# Designing a two-helix minibinder for FliT

A phenylalanine sits on one helix of the flagellar protein FliT from Photobacterium, its oily ring surrounded by charged neighbours. It marks one end of a long, mostly helical site, along which our 63-residue minibinder lays two helices of its own. All structures here are predicted, and every effect on binding is judged from those computed complexes, with nothing measured.

The target sequence: MKELTILEKQIEALLALDEYPDDFPEQLEQLVAARHERVKMILADREKLSRETFEDVQQRTRDLKALLEQNKARIRQKLLTAKQGKKSVSVYKMYQK

The starting binder: MSKLERAFKEFAKEVLEALRKILEKGDPSSDEDEFKAQDLVGYLYDIYRAVQTIAEDLRKLRS

Computed backbone of the complex, before any changes:
């Protein structure tokens, strides 16, 4: 469970960056895949698995889905703006900081 | 059915079996627990699809 929290906080921190690094897609994919593998390990460890643990994992996963869906919409908007005019976007984003 | 959907359908069976083992100490089968297993797998699937979309969109911005 501690490693799951570390991965979740890393995903949250990555999504919260003001400017996304060039390897953001690869970093996000890696962290989410690592989290998925940890979930599979938690569910496979039947001796330690309890209803409380299962429900905690479920709640955390629901929350992560919601976070990613919110960011998916925001990122899609950035894509649409960049296709219209790349020079215009940079001025807007600098002012918002 | 896509390859991804098939993989998550197989994973759903594993999650349900894990839940049934926890619950067989008391009540081994209920509709509520089956929904819980399906919900978790669904959230994991939705996360994977959301990440795919985000990654695809951002890769388009780089090019």
């Amino acid at each position: 469970m501690k490693e799951l929290t570390i991965l979740e906080k890393q995903i949250e921190a990555l999504l919260a960056l003001d400017e996304y690094p060039d390897d953001f897609p690869e970093q996000l994919e890696q962290l989410v895949a690592a989290r998925h593998e940890r979930v599979k390990m938690i569910l496979a460890d039947r001796e330690k698995l309890s209803r409380e643990t299962f429900e905690d994992v479920q709640q955390r996963t629901r929350d992560l889905k919601a976070l990613l869906e919110q960011n998916k919409a925001r990122i899609r908007q950035k894509l649409l703006t960049a296709k219209q005019g790349k020079k215009s976007v940079s001025v807007y984003k600098m002012y918002q900081k | 059915m896509s390859k991804l959907e098939r993989a998550f359908k197989e994973f759903a069976k594993e999650v349900l079996e894990a839940l049934r083992k926890i619950l067989e100490k008391g009540d081994p089968s209920s509709d509520e627990d089956e929904f819980k297993a399906q919900d978790l797998v669904g959230y994991l699937y939705d996360i994977y699809r959301a990440v795919q979309t985000i990654a695809e969109d951002l890769r388009k911005l780089r090019s």

Mutations are always in the binder. Each mutant is compared with the parent, meaning the best design up to that point.

## Around FliT's F54 and along the second helix

L19G removes a first-helix leucine that rests against that phenylalanine, FliT's F54. The mutant ranks worse, and the starting design remains the parent. Glycine hardly reaches the ring, and the binder's V15 loses it too. The likely cost is lost hydrophobic packing, perhaps compounded by glycine's tendency to loosen helices.

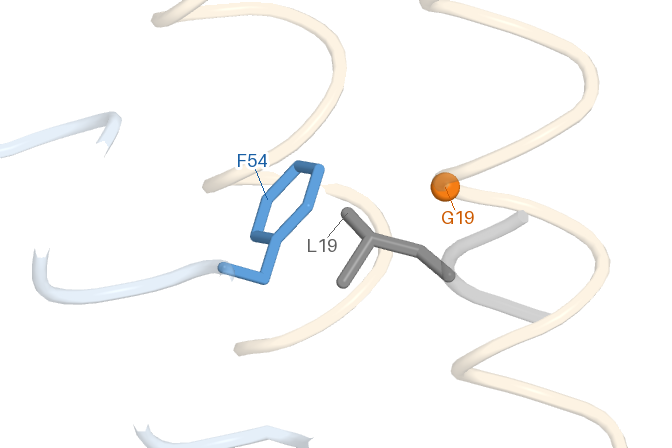
L19G beside FliT's F54, with the old side chain in gray, the new one in orange and target residues in blue. These views use one predicted model apiece and draw its polar contacts as dashes; some don't hold up in repeat predictions, and the text doesn't count them.

L44K/L61E puts charges in place of two second-helix leucines, the first touching FliT's H36 and T61, the second its K78 and L79. The ranking is about the same, so the parent stays. The lysine keeps the target's H36 and the glutamate keeps its L79. Their carbon stems may supply part of the packing that the leucines provide.

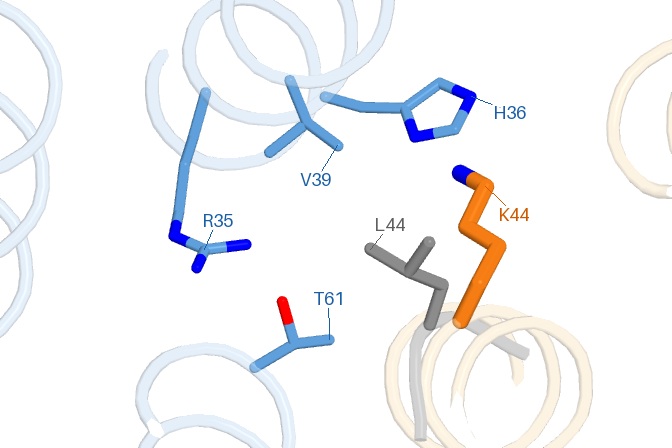
L44K with FliT's R35, H36, V39 and T61.

Y43F/R59L also alters the second helix. The tyrosine lies across FliT's Q58, T61 and R62, while the arginine touches its P25 and forms salt bridges with its E26 and E29. This mutant is expected to be a weaker binder and is dropped. Phenylalanine keeps the tyrosine's partners, but leucine finds no lasting contact, which points to the missing salt bridges as the probable cause.

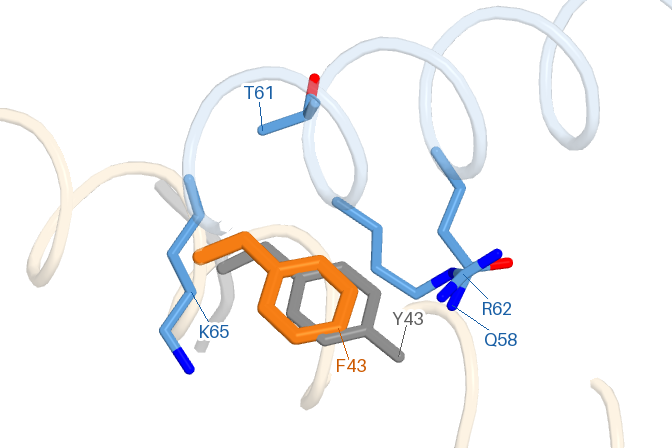
Y43F with FliT's Q58, T61, R62 and K65.

## The two ends of the interface

F8T/I22L changes both ends of the first helix, where F8 meets the target's H36 and I22 meets its L49 and S50. The pair ranks better and becomes the parent. Threonine only grazes the histidine, while leucine keeps its predecessor's partners and adds FliT's R51 and F54. The binder's L4 also settles onto the target's V32 and A33, and its A7 onto that same alanine. A better fit at either end could account for the gain.

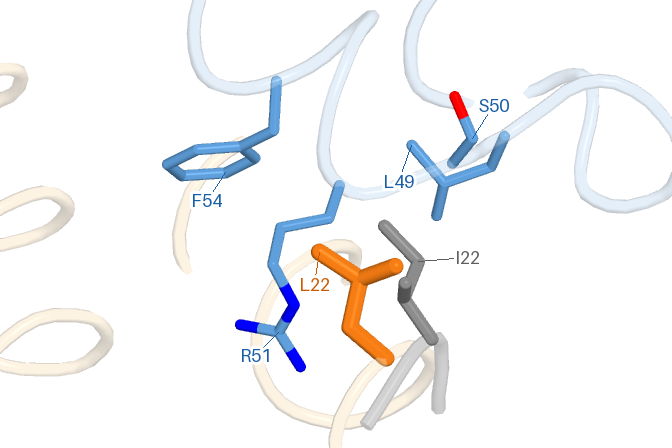
I22L with FliT's L49, S50, R51 and F54.

L4P/R59Y replaces the leucine on FliT's V32 and A33, along with the arginine paired with its E26 and E29. The result ranks worse and is set aside. Neither new residue holds onto the target. Proline lacks leucine's reach and tyrosine lacks arginine's charge, so both may contribute.

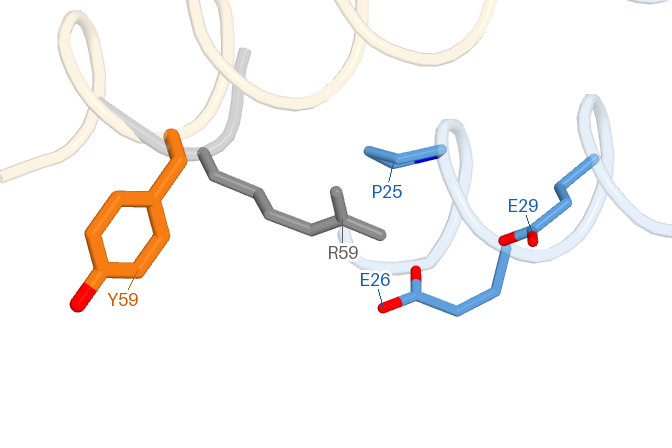
R59Y with FliT's P25, E26 and E29.

A18V/L58W enlarges a first-helix alanine touching FliT's L43, L49 and F54, and a second-helix leucine touching its Y20, F24 and I75. Predicted binding is essentially unchanged, and the parent is retained. Valine gives up the target's L43, while tryptophan trades its I75 for P25 and L79. The extra bulk seems to redistribute the packing without improving it.

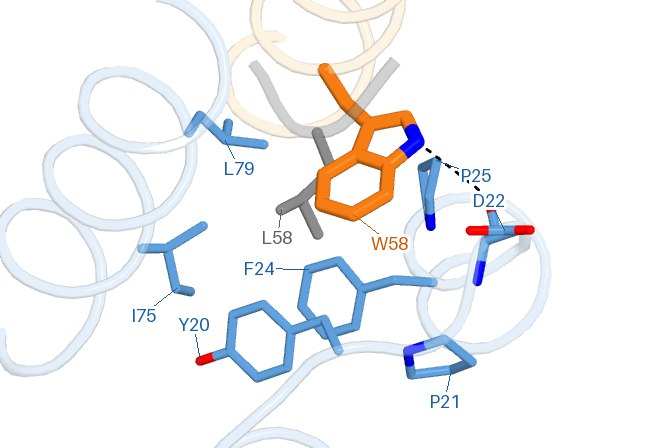
L58W with FliT residues including Y20, F24, P25, I75 and L79.

## The first helix and its neighbours

E14D/E17D/Y43F/R59K makes conservative swaps in both helices. The binder's E14 lies along FliT's K40, L43 and A44 and pairs with its R46, which the binder's E17 only brushes. The tyrosine now touches the target's T61, R62 and K65, and the arginine still bridges to its E26 and E29. Together the mutations rank worse, and none is kept.

Of the new residues, D14 retains only FliT's K40, D17 and K59 have no stable partner, and F43 preserves the tyrosine's contacts. Keeping a charge is apparently not enough: aspartate is shorter than glutamate, and lysine lacks arginine's broad hydrogen-bonding tip.

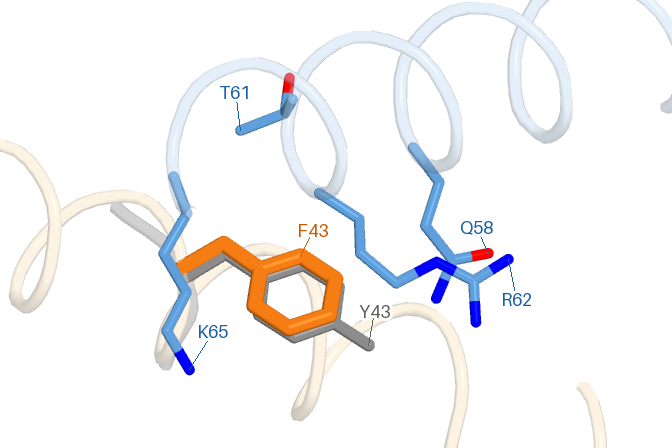
Y43F, one of this mutant's changes, with FliT's Q58, T61, R62 and K65.

M1S/F11S puts serines in place of the binder's unengaged first residue and a first-helix ring that contacts FliT's H36, V39, L43 and V57. The mutant is expected to be a stronger binder and takes over as parent. S11 keeps only the histidine, and S1 skims the target's E29. Elsewhere, the binder's T8, V15 and Y43 pick up FliT's H36, L43 and Q58, respectively. Removing the ring may let neighbours settle, though the contacts do not clearly explain the gain.

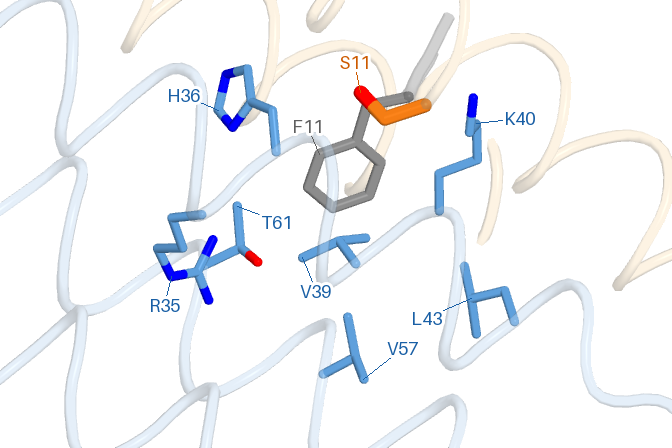
F11S with FliT residues including H36, V39, L43 and V57.

L4Q/L58M exchanges two leucines, the first on FliT's V32 and A33, the second now on its F24, P25 and L79. It ranks far worse and is discarded. Methionine still finds the target's Y20, F24, P25 and I75. Glutamine makes no steady contact, however, and the binder's A7, T8 and E10 lose interactions as well. A polar residue facing this nonpolar patch plausibly unseats the start of the first helix.

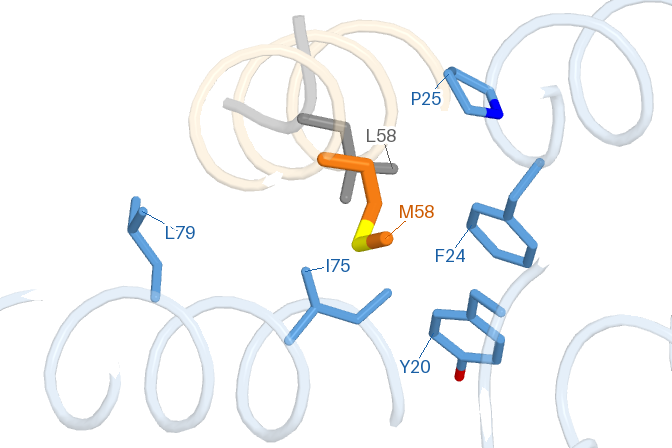
L58M with FliT's Y20, F24, P25, I75 and L79.

## The hydrophobic face of the second helix

V51Y acts alone on a valine that sits among FliT's L28, E29, V32 and L68. It ranks better and is carried forward. Tyrosine lies against the target's P25, L28 and E29 and makes a hydrogen bond to that proline's backbone. The gain belongs to this mutation, probably because the ring provides packing while placing a hydroxyl where valine cannot reach.

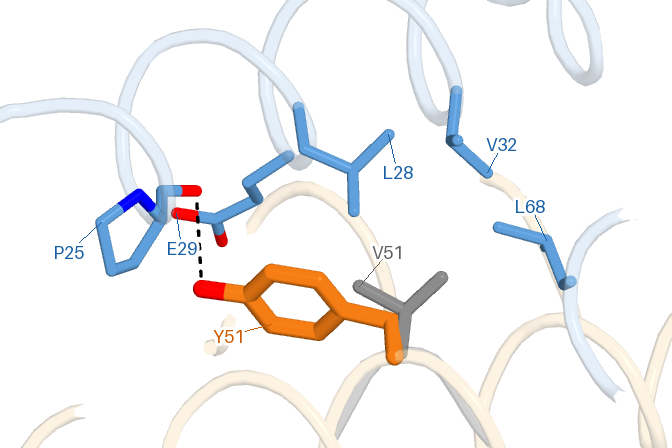
V51Y with FliT's P25, L28, E29, V32 and L68.

A37V/L40V alters two residues that touch FliT's F54, with the leucine also reaching its Q58 and T61. A weaker binder is expected, so the parent stands. Both valines still meet the ring, but V40 falls short of the threonine. Reduced reach may be responsible, as may valine's modest fondness for helices.

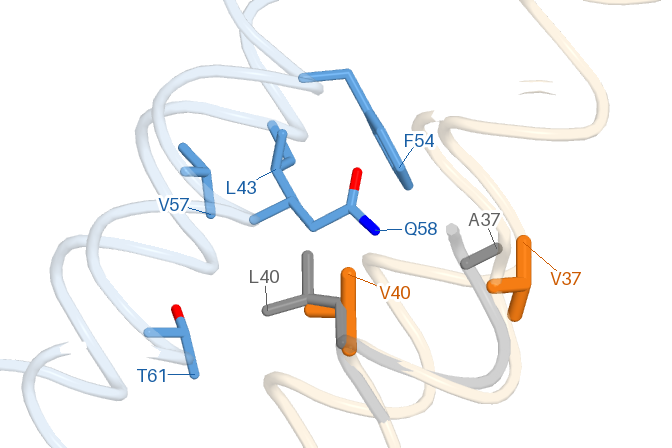
L40V and A37V with FliT's L43, F54, V57, Q58 and T61.

## Around FliT's H36 and the polar edges

L4Y/R62Y places tyrosines near both ends of the binder chain. In the parent, L4 touches FliT's E29, V32, A33 and H36, and the binder's R62 hydrogen-bonds to the backbone of the target's Y20, P21 and D22. The mutant ranks far worse and is rejected. It cannot be placed reliably on FliT, so crowding at position 4 and lost hydrogen bonds at position 62 are only guesses.

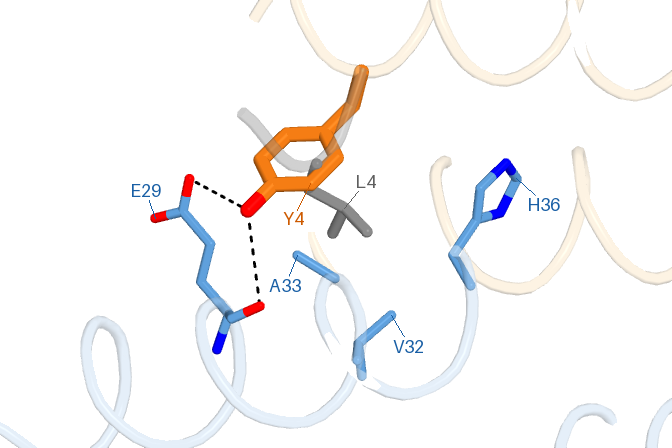
L4Y with FliT's E29, V32, A33 and H36.

L4N/S11E/E14M/D46I changes that same leucine, the serine on FliT's H36, and the acids paired with its R46 and K65. This one is expected to be a far weaker binder and goes no further. The modelled complex is too uncertain for its contacts to be read. Giving up hydrophobic packing and salt bridges together could be costly, but no single mutation can be blamed.

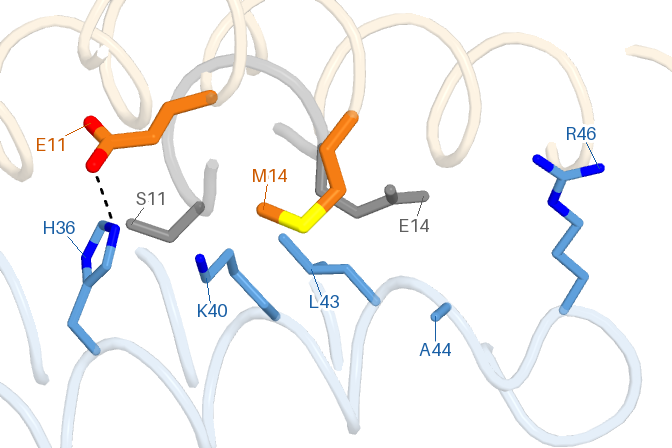
E14M and S11E with FliT's H36, K40, L43, A44 and R46.

S11L puts a larger, nonpolar side chain where serine touches only the target's H36. It ranks about level with the parent, and serine stays. Leucine adds FliT's V39 and K40, but the binder's L4 and T8 let go of the histidine. The gains and losses appear to cancel, and the position evidently does not have to be small.

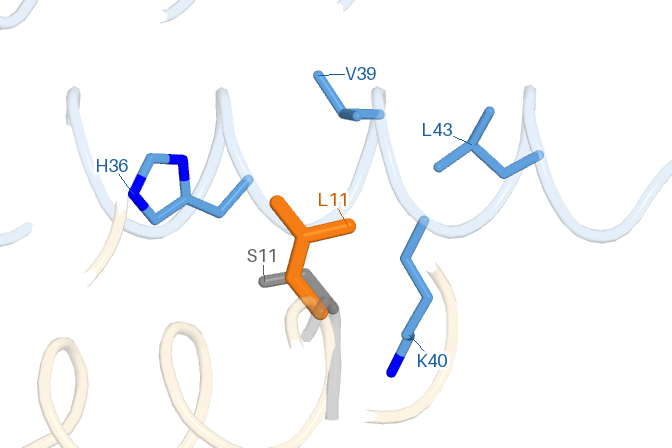
S11L with FliT's H36, V39, K40 and L43.

V15S/D33L/A37V/D57R spans both helices. The binder's V15 touches FliT's L43 and F54, its A37 touches the same ring, and the aspartates form salt bridges with the target's R51 and R76, respectively. The combination ranks far worse and is dropped. No trustworthy binding arrangement emerges to show why. One possibility is the loss of both acidic partners, with a positive charge now facing FliT's R76.

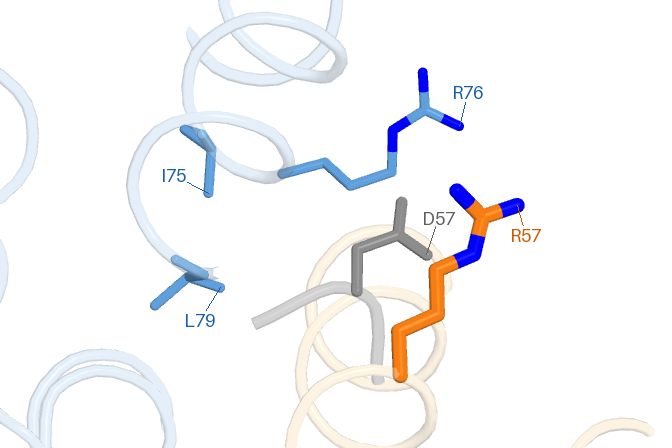
D57R with FliT's I75, R76 and L79.

## FliT's long helix and the binder's loop

A7L/L40M/T53N/I54V changes an alanine on FliT's A33, a leucine on its F54, Q58 and T61, a threonine on its K72, and an isoleucine on its K72 and I75. The mutant ranks worse, leaving the parent in place. L7 adds the target's E37, but M40 touches only its V57 and Q58. N53 barely reaches the lysine, and V54 leaves it for FliT's F24. Thinner packing along the target's long helix is a reasonable explanation.

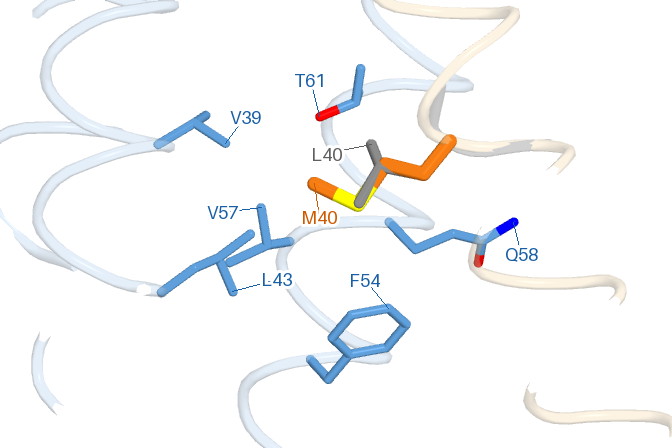
L40M with FliT residues including F54, V57, Q58 and T61.

D27E/P28A/A50I/L58A alters two loop residues with no steady contacts, an alanine just within reach of FliT's L68, E69 and K72, and a leucine on its Y20, F24 and I75. It is expected to be a stronger binder and becomes the parent.

I50 now nestles among the target's K65, L68, E69 and K72. E27 hydrogen-bonds to the backbone of FliT's R51, a residue that A28 lightly touches, and A58 keeps only the target's F24. Filling the space at position 50 and attaching the loop could both help, though neither is tested alone.

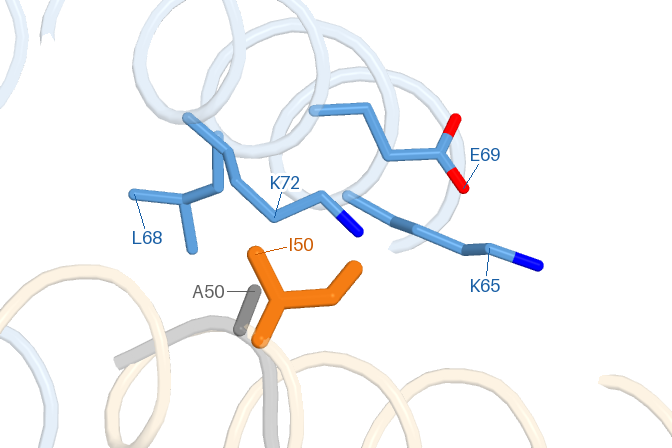
A50I with FliT's K65, L68, E69 and K72.

## The whole interface

This last mutant is the best design overall and ranks far better than the start, with a confidently predicted interface. It carries M1S/F8T/F11S/I22L/D27E/P28A/A50I/V51Y/L58A.

The final sequence: SSKLERATKESAKEVLEALRKLLEKGEASSDEDEFKAQDLVGYLYDIYRIYQTIAEDARKLRS

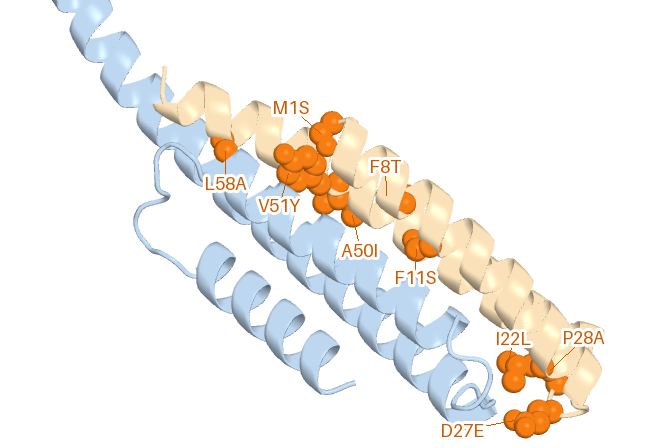
The final complex, with FliT in pale blue, the binder in pale orange and side chains that differ from the start as orange spheres.

The predictions favor a long hydrophobic seam. Leucine at binder position 4 covers FliT's V32 and A33, while the binder's V15, A18, L22, A37 and L40 gather around the target's F54. Isoleucines at binder positions 47, 50 and 54 continue the seam past FliT's L68. Tyrosine at position 51 adds a hydrogen bond to the target's backbone and is the only improvement traced to a single mutation. Positions 11 and 58 tolerate a range of sizes, with no sign that more bulk helps.

Along the edges, the predictions favor complementary charges with enough reach: glutamate at binder position 14 for FliT's R46, aspartates at 33, 46 and 57 for its R51, K65 and R76, and arginine at 59 for its E26. They disfavor glycine at position 19. On the less direct evidence of combined mutations, they also argue against replacing the binder's L4 or L40, and against shortening, neutralizing or reversing the side chains that form those salt bridges.